# Designing an antibody against proline dipeptidase PepQ

The target is proline dipeptidase PepQ from Mycoplasmoidales: MQLYEIKKSKFYSKVFEINSKAQVSKIIEDLKKQHKKASHICSAFVFRDDQGFLNSGYSDDKEPKGSAGLPLWNLISKHNLSNVLIVSIRYFGGVKLGKGPLMRAYLNSGKIALEAYLNN

The starting antibody Fv, with heavy (HC) and light (LC) chains each numbered sequentially: VH: QVQLVESGGGLVKPGGSLRLSCVSSGFNFSSYEMSWVRQAPGGGLEWVANIFYNTDLVYYVDSVKGRFTSSRDNTKNSLFLQLNSLRAEDTGIYYCTRVSDGTANWGQGTLVTVSS VL: DVVLTQSPLSLPVILGQPASISCRSSQSLVSFDGTKLLNWFQQRPGQSPRRLIYKVSNRDSGVPERFSGSGSGTDFTLEISRVEAEDVGIYYCMQDLKLQPTFGQGTKVEIK

Structure prediction before any mutation:
């Protein structure tokens, strides 16, 4: 996973390749087990199913609405990607961020993971 | 029987606006992602917008970003495309579509003509 | 962007004879799981487009068996084993590997 750190919060991020909602659920479920002390496990995805239907979604996982998942989804859209899930896992460091800085933090976390994915 | 019926096309000057509608029947509209596709006079096809069941998520082709807005009303089985700041290159037949295994249907299309 | 190039753009055919349409992609259409995301559409005169084939070789429901698709990561073919009068129209390949689907320029099939 890629690490982004700001104001004592740590954001661990990764891109996963997926083609079903079941895979998304499994990955998130496994990450919850691996990161039991994480404050938030946020995500966004886009994939085409076996029939060609486009499926998409995001999760803020108790962050303010639209502050985590939507920035991650916008990264997927901007890069014209499909069949990907971006996850960003936050460990709260004791310093609160306002909504604007928080959205930028998730965007930056997602960018680092996406750069690693596209360069691999 | 799946049916998609587009309307709202017409003749408009560059810089003008139109609002397209698509009314659906014969399937559970709220369960499907929907698309707008346009066909230029020369026959070329282009995906314009993908409208997800979550109305916060709409994808647009780059050439229409900031000018076109799509939305849906699940209670009326309706899909909408607002066309603003129209250009000559936006001329074409606009289809709404649902793509699925064996029930992939496009509407009949509605003609948009942008000419001075 | 993924560019699809069809060949030929105009295809005169004889009833009862085979026909073949090629589609070449500017980049591989192979997904991470090995599937190839290339589709074929048919547009009969005066009608809307209809999907015939998805994922290279899978016929949609109600599509006659005379239509078949094949291909590699960048080179794809639609074949009609015996052309019938109802097969007249324009055929398009389309990729949906990317978030934005793109189409080939079309092949017009006409009876000689």
């Amino acid at each position: 996973m890629q690490l982004y750190e700001i104001k004592k919060s740590k954001f661990y991020s990764k891109v996963f390749e997926i083609n079903s909602k079941a895979q998304v659920s499994k990955i998130i479920e496994d990450l919850k087990k691996q990161h039991k002390k994480a404050s938030h496990i946020c995500s966004a995805f886009v994939f085409r199913d076996d029939q060609g239907f486009l499926n998409s979604g995001y999760s803020d996982d108790k962050e303010p609405k639209g502050s985590a998942g939507l920035p991650l989804w916008n990264l997927i859209s901007k890069h014209n990607l499909s069949n990907v899930l971006i996850v960003s896992i936050r460990y709260f460091g004791g310093v609160k961020l306002g909504k604007g800085p928080l959205m930028r933090a998730y965007l930056n976390s997602g960018k680092i993971a996406l750069e690693a994915y596209l360069n691999n | 029987q799946v049916q998609l019926v587009e309307s709202g096309g017409g003749l408009v000057k560059p810089g003008g606006s139109l609002r397209l509608s698509c009314v659906s029947s014969g399937f559970n509209f709220s369960s499907y992602e929907m698309s707008w596709v346009r066909q230029a006079p020369g026959g070329g096809l282009e995906w314009v917008a993908n409208i997800f069941y979550n109305t916060d998520l709409v994808y647009y082709v780059d050439s229409v970003k900031g000018r076109f807005t799509s939305s849906r009303d699940n209670t009326k089985n309706s899909l909408f495309l607002q066309l603003n700041s129209l250009r000559a290159e936006d001329t074409g037949i606009y289809y709404c579509t649902r793509v699925s295994d064996g029930t992939a249907n496009w509407g009949q299309g509605t003609l948009v003509t942008v000419s001075s | 962007d993924v560019v699809l190039t069809q060949s030929p753009l105009s295809l005169p055919v004889i009833l009862g004879q085979p026909a073949s349409i090629s589609c070449r992609s500017s980049q591989s259409l192979v997904s991470f799981d090995g599937t190839k995301l290339l589709n074929w559409f048919q547009q009969r005169p005066g009608q809307s487009p209809r999907r015939l084939i998805y994922k290279v070789s899978n016929r949609d429901s109600g599509v006659p068996e005379r239509f078949s698709g094949s291909g590699s990561g960048t080179d794809f073919t639609l074949e009609i084993s015996r052309v019938e009068a109802e097969d007249v129209g324009i055929y398009y390949c389309m990729q949906d590997l990317k978030l934005q689907p793109t189409f080939g320029q079309g092949t017009k099939v006409e009876i000689k």

All structures and binding outcomes here are computed predictions, with no measurements behind them.

## The contact loops of both chains

Problem 1. What happens when HC L57V in CDR-H2 is paired with LC F32I in CDR-L1?

Solution. Computed binding goes down sharply, and no reliable complex emerges. HC Leu57 originally rests on target Ser56, Tyr58 and Trp73, and LC Phe32 covers target Glu17, Ile18, Asn19 and Asn83. Smaller, beta-branched replacements may fill these patches poorly.

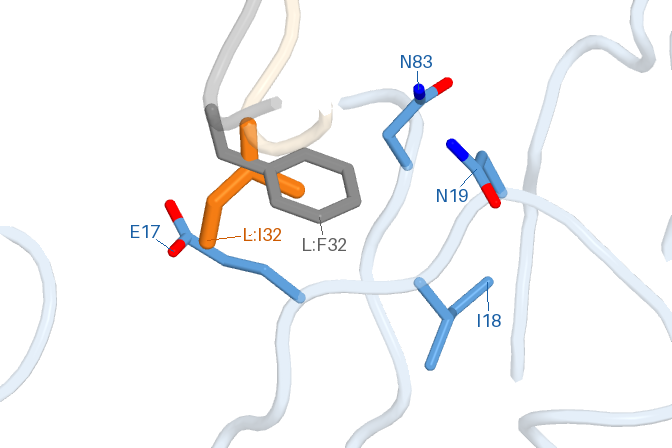
LC F32I near target Glu17, Ile18, Asn19 and Asn83, with the old side chain gray, the new orange and the target blue. In every panel, a dashed line is a polar contact in that particular model; the discussion ignores those that don't recur across predictions.

Problem 2. How does HC L57T fare with LC K55I in CDR-L2?

Solution. Computed binding again goes far down, leaving the pose uncertain. Threonine shortens a hydrophobic contact, while isoleucine cannot make LC Lys55's hydrogen bond to the target Asp50 backbone. Either could be responsible.

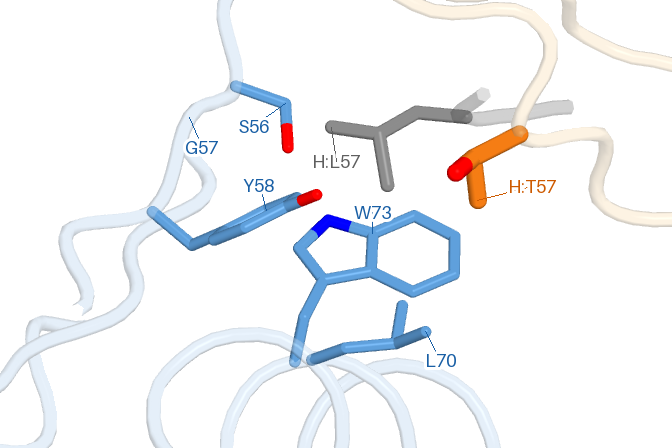
HC L57T near target Ser56, Tyr58 and Trp73.

Problem 3. What do HC S100A and D101N do in CDR-H3?

Solution. Computed binding goes down. HC Ala100 keeps serine's contact with target Phe53. HC Asn101 hydrogen-bonds to the backbone of target Gln51 and Gly52, where aspartate only grazed Gln51. However, LC Lys55 and Leu99 lose contacts, which may outweigh the gain.

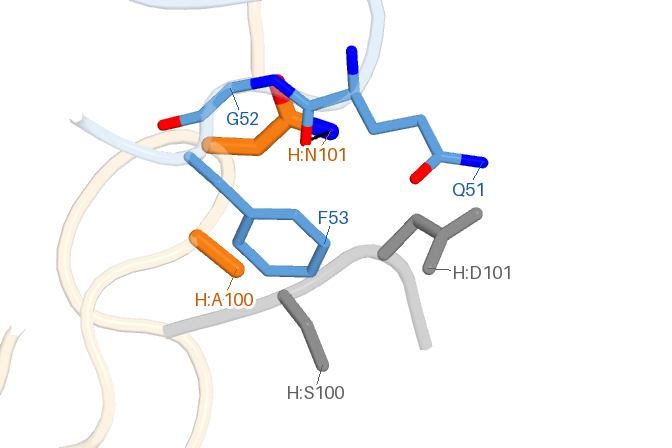
HC S100A and D101N beside target Gln51, Gly52 and Phe53.

Problem 4. What if HC D101N comes with HC S100N instead?

Solution. Computed binding goes down steeply, with no dependable pose. Only HC position 100 differs from the previous round, suggesting that asparagine suits the spot beside target Phe53 less well than alanine in this pairing.

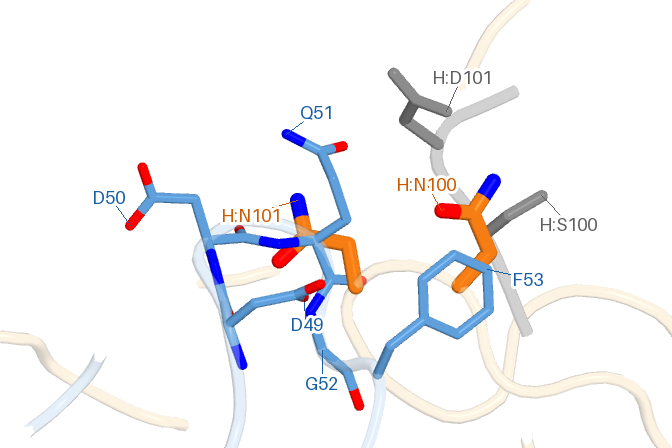
HC S100N and D101N near target Gln51, Gly52 and Phe53.

Problem 5. How does CDR-L3 respond to LC L97N and Q100T?

Solution. Computed binding goes down heavily, and the antibody cannot be placed confidently. LC Leu97 only brushes target Ser82 in the current lead, and LC Gln100 bonds to target Asn80 through its backbone. Those contacts explain little; a change in loop shape is possible.

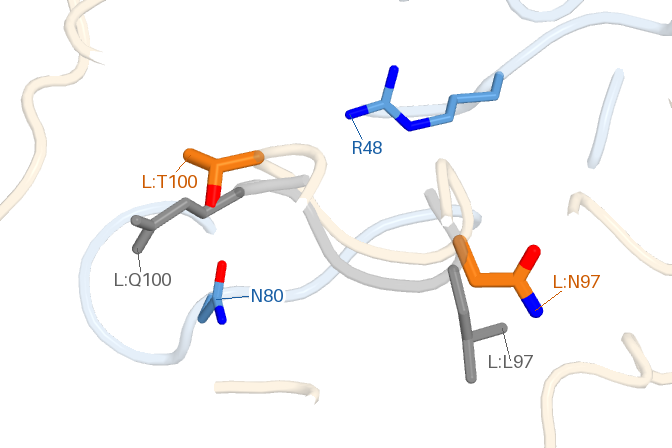
LC L97N and Q100T near target Arg48 and Asn80.

Problem 6. What follows from LC S31D in CDR-L1 with LC D96N in CDR-L3?

Solution. Computed binding goes a long way down, without a trustworthy pose. LC Asp96 lies against target Arg48 and shares a backbone hydrogen bond with it, so losing the negative charge could hurt. So could adding one at LC Ser31, which skims target Asn83.

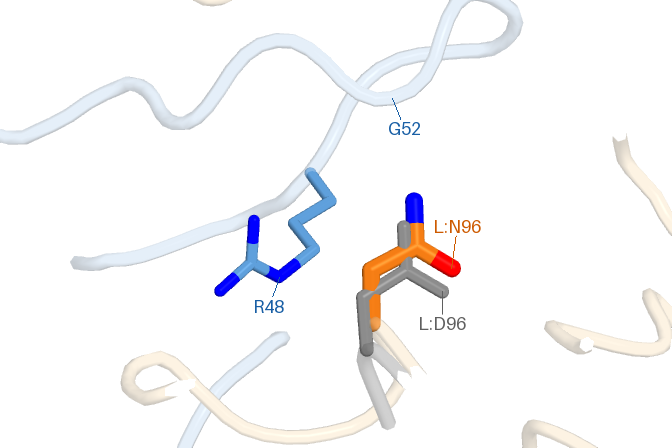
LC D96N near target Arg48 and Gly52.

Problem 7. What is the effect of HC D101Y with LC K55N?

Solution. Computed binding goes down sharply, and the docking is unresolved. Both original residues face the target's Asp50–Gln51 loop. Tyrosine might crowd it, or asparagine might fall short of the backbone that lysine reaches.

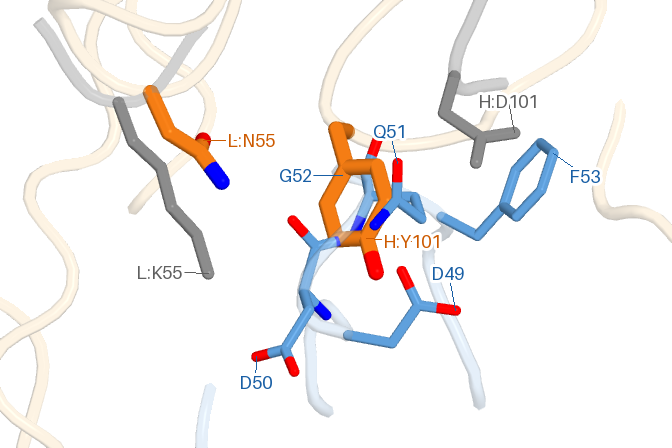
HC D101Y and LC K55N near target Asp50 and Gln51.

## Around target Phe53 and Leu54

Problem 8. What do HC E33S in CDR-H1 and HC S100T produce together?

Solution. Computed binding goes up, making this the current lead. HC Ser33 retains glutamate's packing on target Leu54 and adds a hydrogen bond to its backbone. HC Thr100 touches target Phe53 more lightly than serine did, while HC Tyr53 gains contact with target Asn55. This round cannot divide the credit.

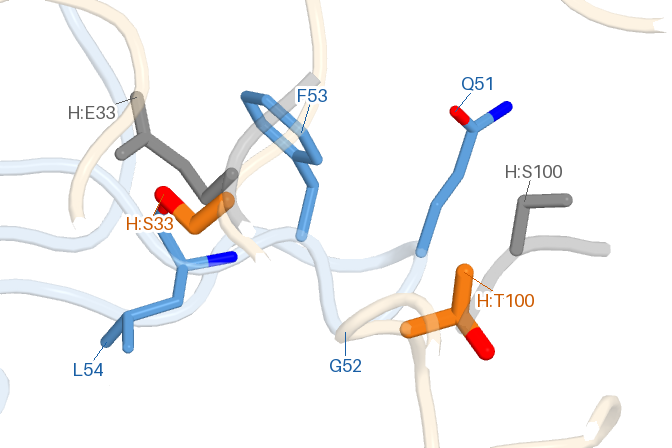
HC E33S and S100T beside target Gln51, Gly52, Phe53 and Leu54.

Problem 9. Does HC G102A, in CDR-H3, make a difference?

Solution. Computed binding goes up, and the mutation is kept. Neither residue touches the target consistently, so contacts offer no explanation. Alanine restricts backbone freedom and may steady the loop.

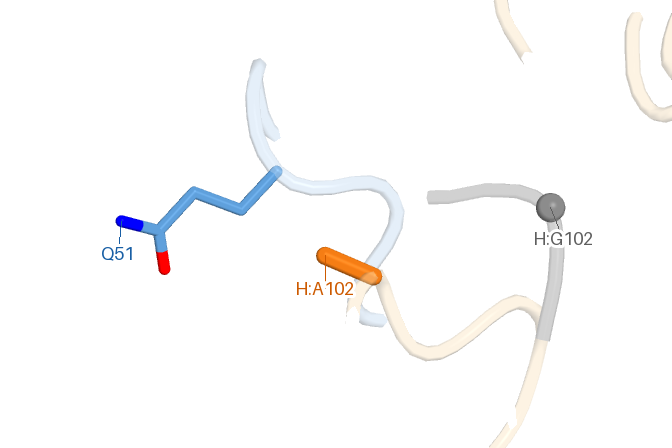
HC G102A with target Gln51.

## The light-chain side

Problem 10. What does LC F32N do alone?

Solution. Computed binding goes down markedly. The pose shifts: LC Asn32 leaves phenylalanine's patch, packs against target Leu81 and Ser82, and hydrogen-bonds to the Ser82 backbone and to target Tyr117. HC Ser33 and Asn50 lose target Leu54. The broad aromatic ring probably helps position the whole antibody.

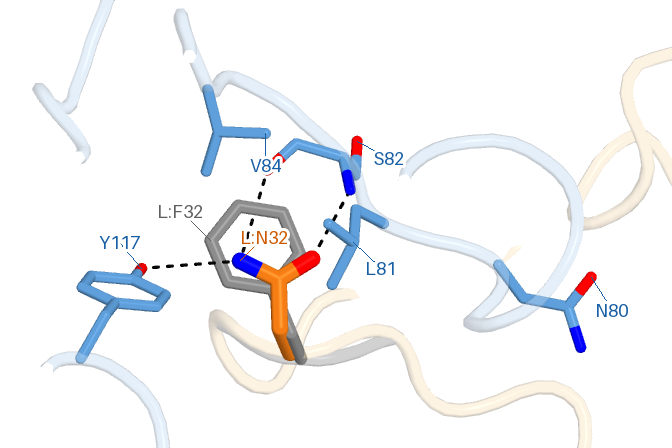
LC F32N near target Leu81, Ser82 and Tyr117.

Problem 11. How do LC L37Y in CDR-L1 and LC L97K in CDR-L3 fare?

Solution. Computed binding goes up, and both join the current lead. LC Tyr37 packs against target Arg48, where leucine had no stable contact. Aromatic rings pair well with arginine, offering a plausible cause. LC Lys97, like leucine, only grazes target Ser82, but its contribution cannot be separated.

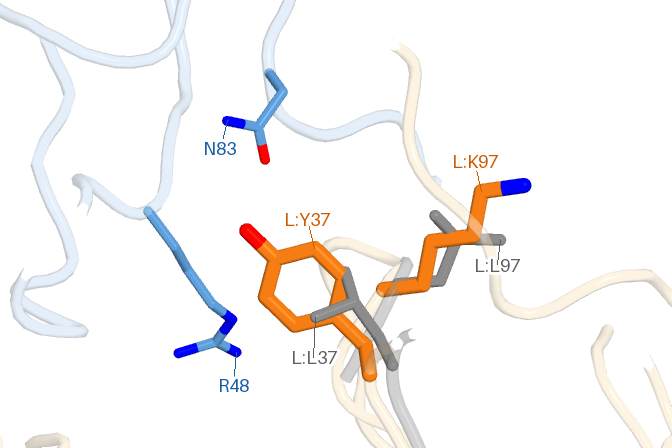
LC L37Y and L97K near target Arg48 and Asn83.

## The central strand and neighboring helix

Problem 12. What happens when HC S33E restores the original glutamate?

Solution. Computed binding goes far down, which isolates serine's value here. Glutamate also packs on target Leu54 and bonds to its backbone, so that bond is not the distinction. Instead, HC Tyr53 loses packing on target Asn55, and HC Leu57 on target Ser56 and Gly57. The longer, charged side chain may keep CDR-H2 from settling onto the strand.

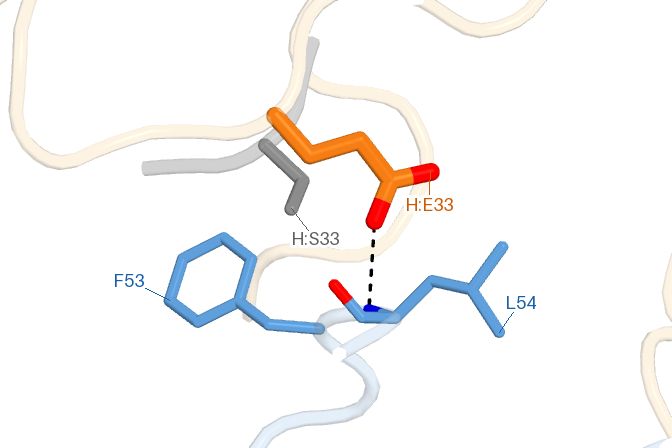
HC S33E beside target Phe53 and Leu54.

Problem 13. What does HC N50P do at the base of CDR-H2?

Solution. Computed binding goes down. Proline scarcely reaches target Leu54, which asparagine packed against. HC Asn54 gains hydrogen bonds, but HC Leu57 loses target Ser56 and Gly57. Proline's rigid ring may reposition the loop.

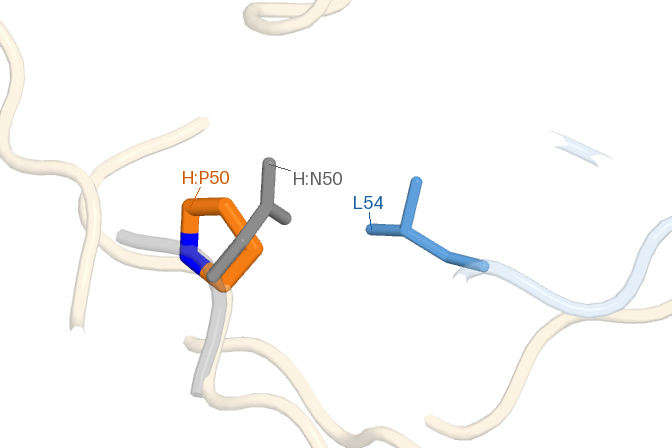
HC N50P beside target Leu54.

Problem 14. What comes of LC F32M with LC L99R in CDR-L3?

Solution. Computed binding goes down steeply, and no convincing pose remains. Methionine removes the aromatic ring, while arginine puts a long, charged group where LC Leu99 nestles against target Ser77 and Asn80. Both are plausible causes.

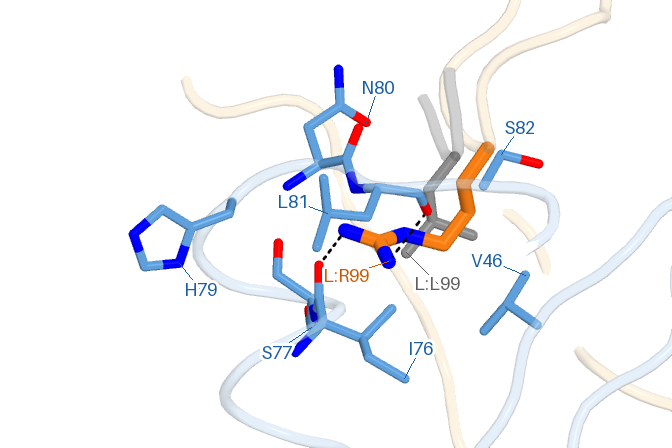
LC L99R near target Ile76, Ser77 and Asn80.

Problem 15. How does CDR-H2 respond to HC Y53S and L57I?

Solution. Computed binding goes down. HC Ser53 loses tyrosine's hydrogen bond and packing with target Asn55. HC Ile57 keeps target Tyr58 and Trp73 but trades Ser56 and Gly57 for Leu70 on the helix. Both mutations reduce contact with the strand, which may explain the decline.

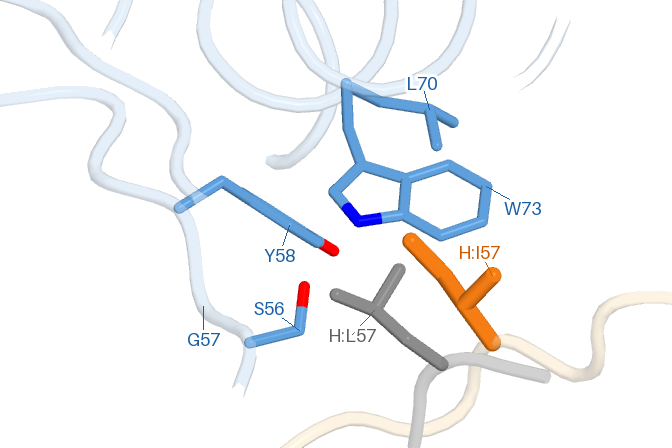
HC L57I near target Ser56, Gly57, Tyr58, Leu70 and Trp73.

Problem 16. What is the result of HC L57F with LC D96S?

Solution. Computed binding goes down sharply. HC Phe57 makes the same trade as isoleucine, and HC Ser33 stops packing on target Leu54. LC Ser96 preserves the contacts with target Arg48 but lacks a complementary charge. Bulk, lost charge or both may be at fault.

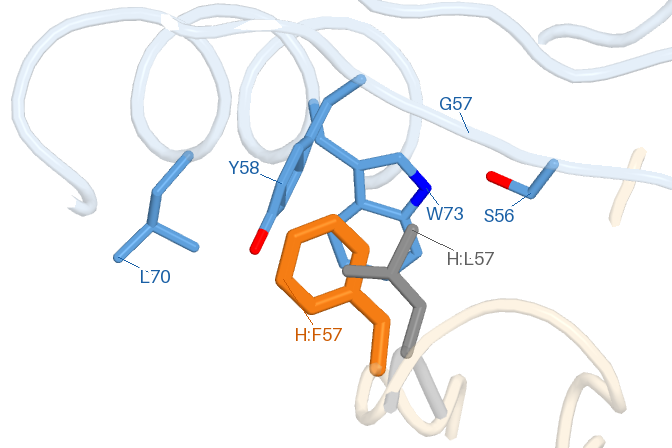
HC L57F near target Ser56, Gly57, Tyr58, Leu70 and Trp73.

## What the target wants

The best design comes from round 11 and carries HC E33S, S100T and G102A with LC L37Y and L97K. Its computed binding is far above the start's, and its modelled interface is confident.

Its sequence is: VH: QVQLVESGGGLVKPGGSLRLSCVSSGFNFSSYSMSWVRQAPGGGLEWVANIFYNTDLVYYVDSVKGRFTSSRDNTKNSLFLQLNSLRAEDTGIYYCTRVTDATANWGQGTLVTVSS VL: DVVLTQSPLSLPVILGQPASISCRSSQSLVSFDGTKYLNWFQQRPGQSPRRLIYKVSNRDSGVPERFSGSGSGTDFTLEISRVEAEDVGIYYCMQDKKLQPTFGQGTKVEIK

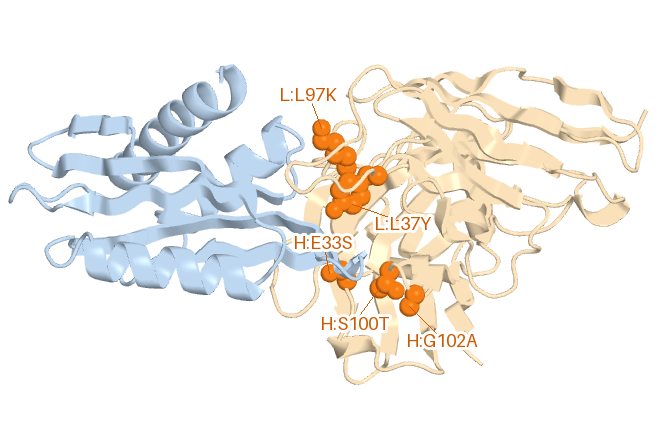
The final complex, with the target pale blue, the antibody pale orange and mutated side chains as orange spheres.

Along the target's Phe53–Tyr58 strand, the predictions favor a small serine at HC 33 and asparagine over proline at HC 50, both against target Leu54. HC Tyr32 and Phe52 add aromatic packing, and HC Thr100 meets target Phe53. Behind the contacts, alanine is preferred to glycine at HC 102.

On the light-chain side, they favor aromatic LC Phe32 over the target's Glu17–Asn19 patch. With evidence only from paired mutations, they also support LC Tyr37 and acidic Asp96 at target Arg48, hydrophobic LC Leu99 at target Ser77 and Asn80, HC Tyr53 at target Asn55, and HC Leu57 bridging strand and helix.

The predictions argue against glutamate at HC 33, a small polar residue at LC 32, and new hydrogen bonds gained at the expense of packing along the strand.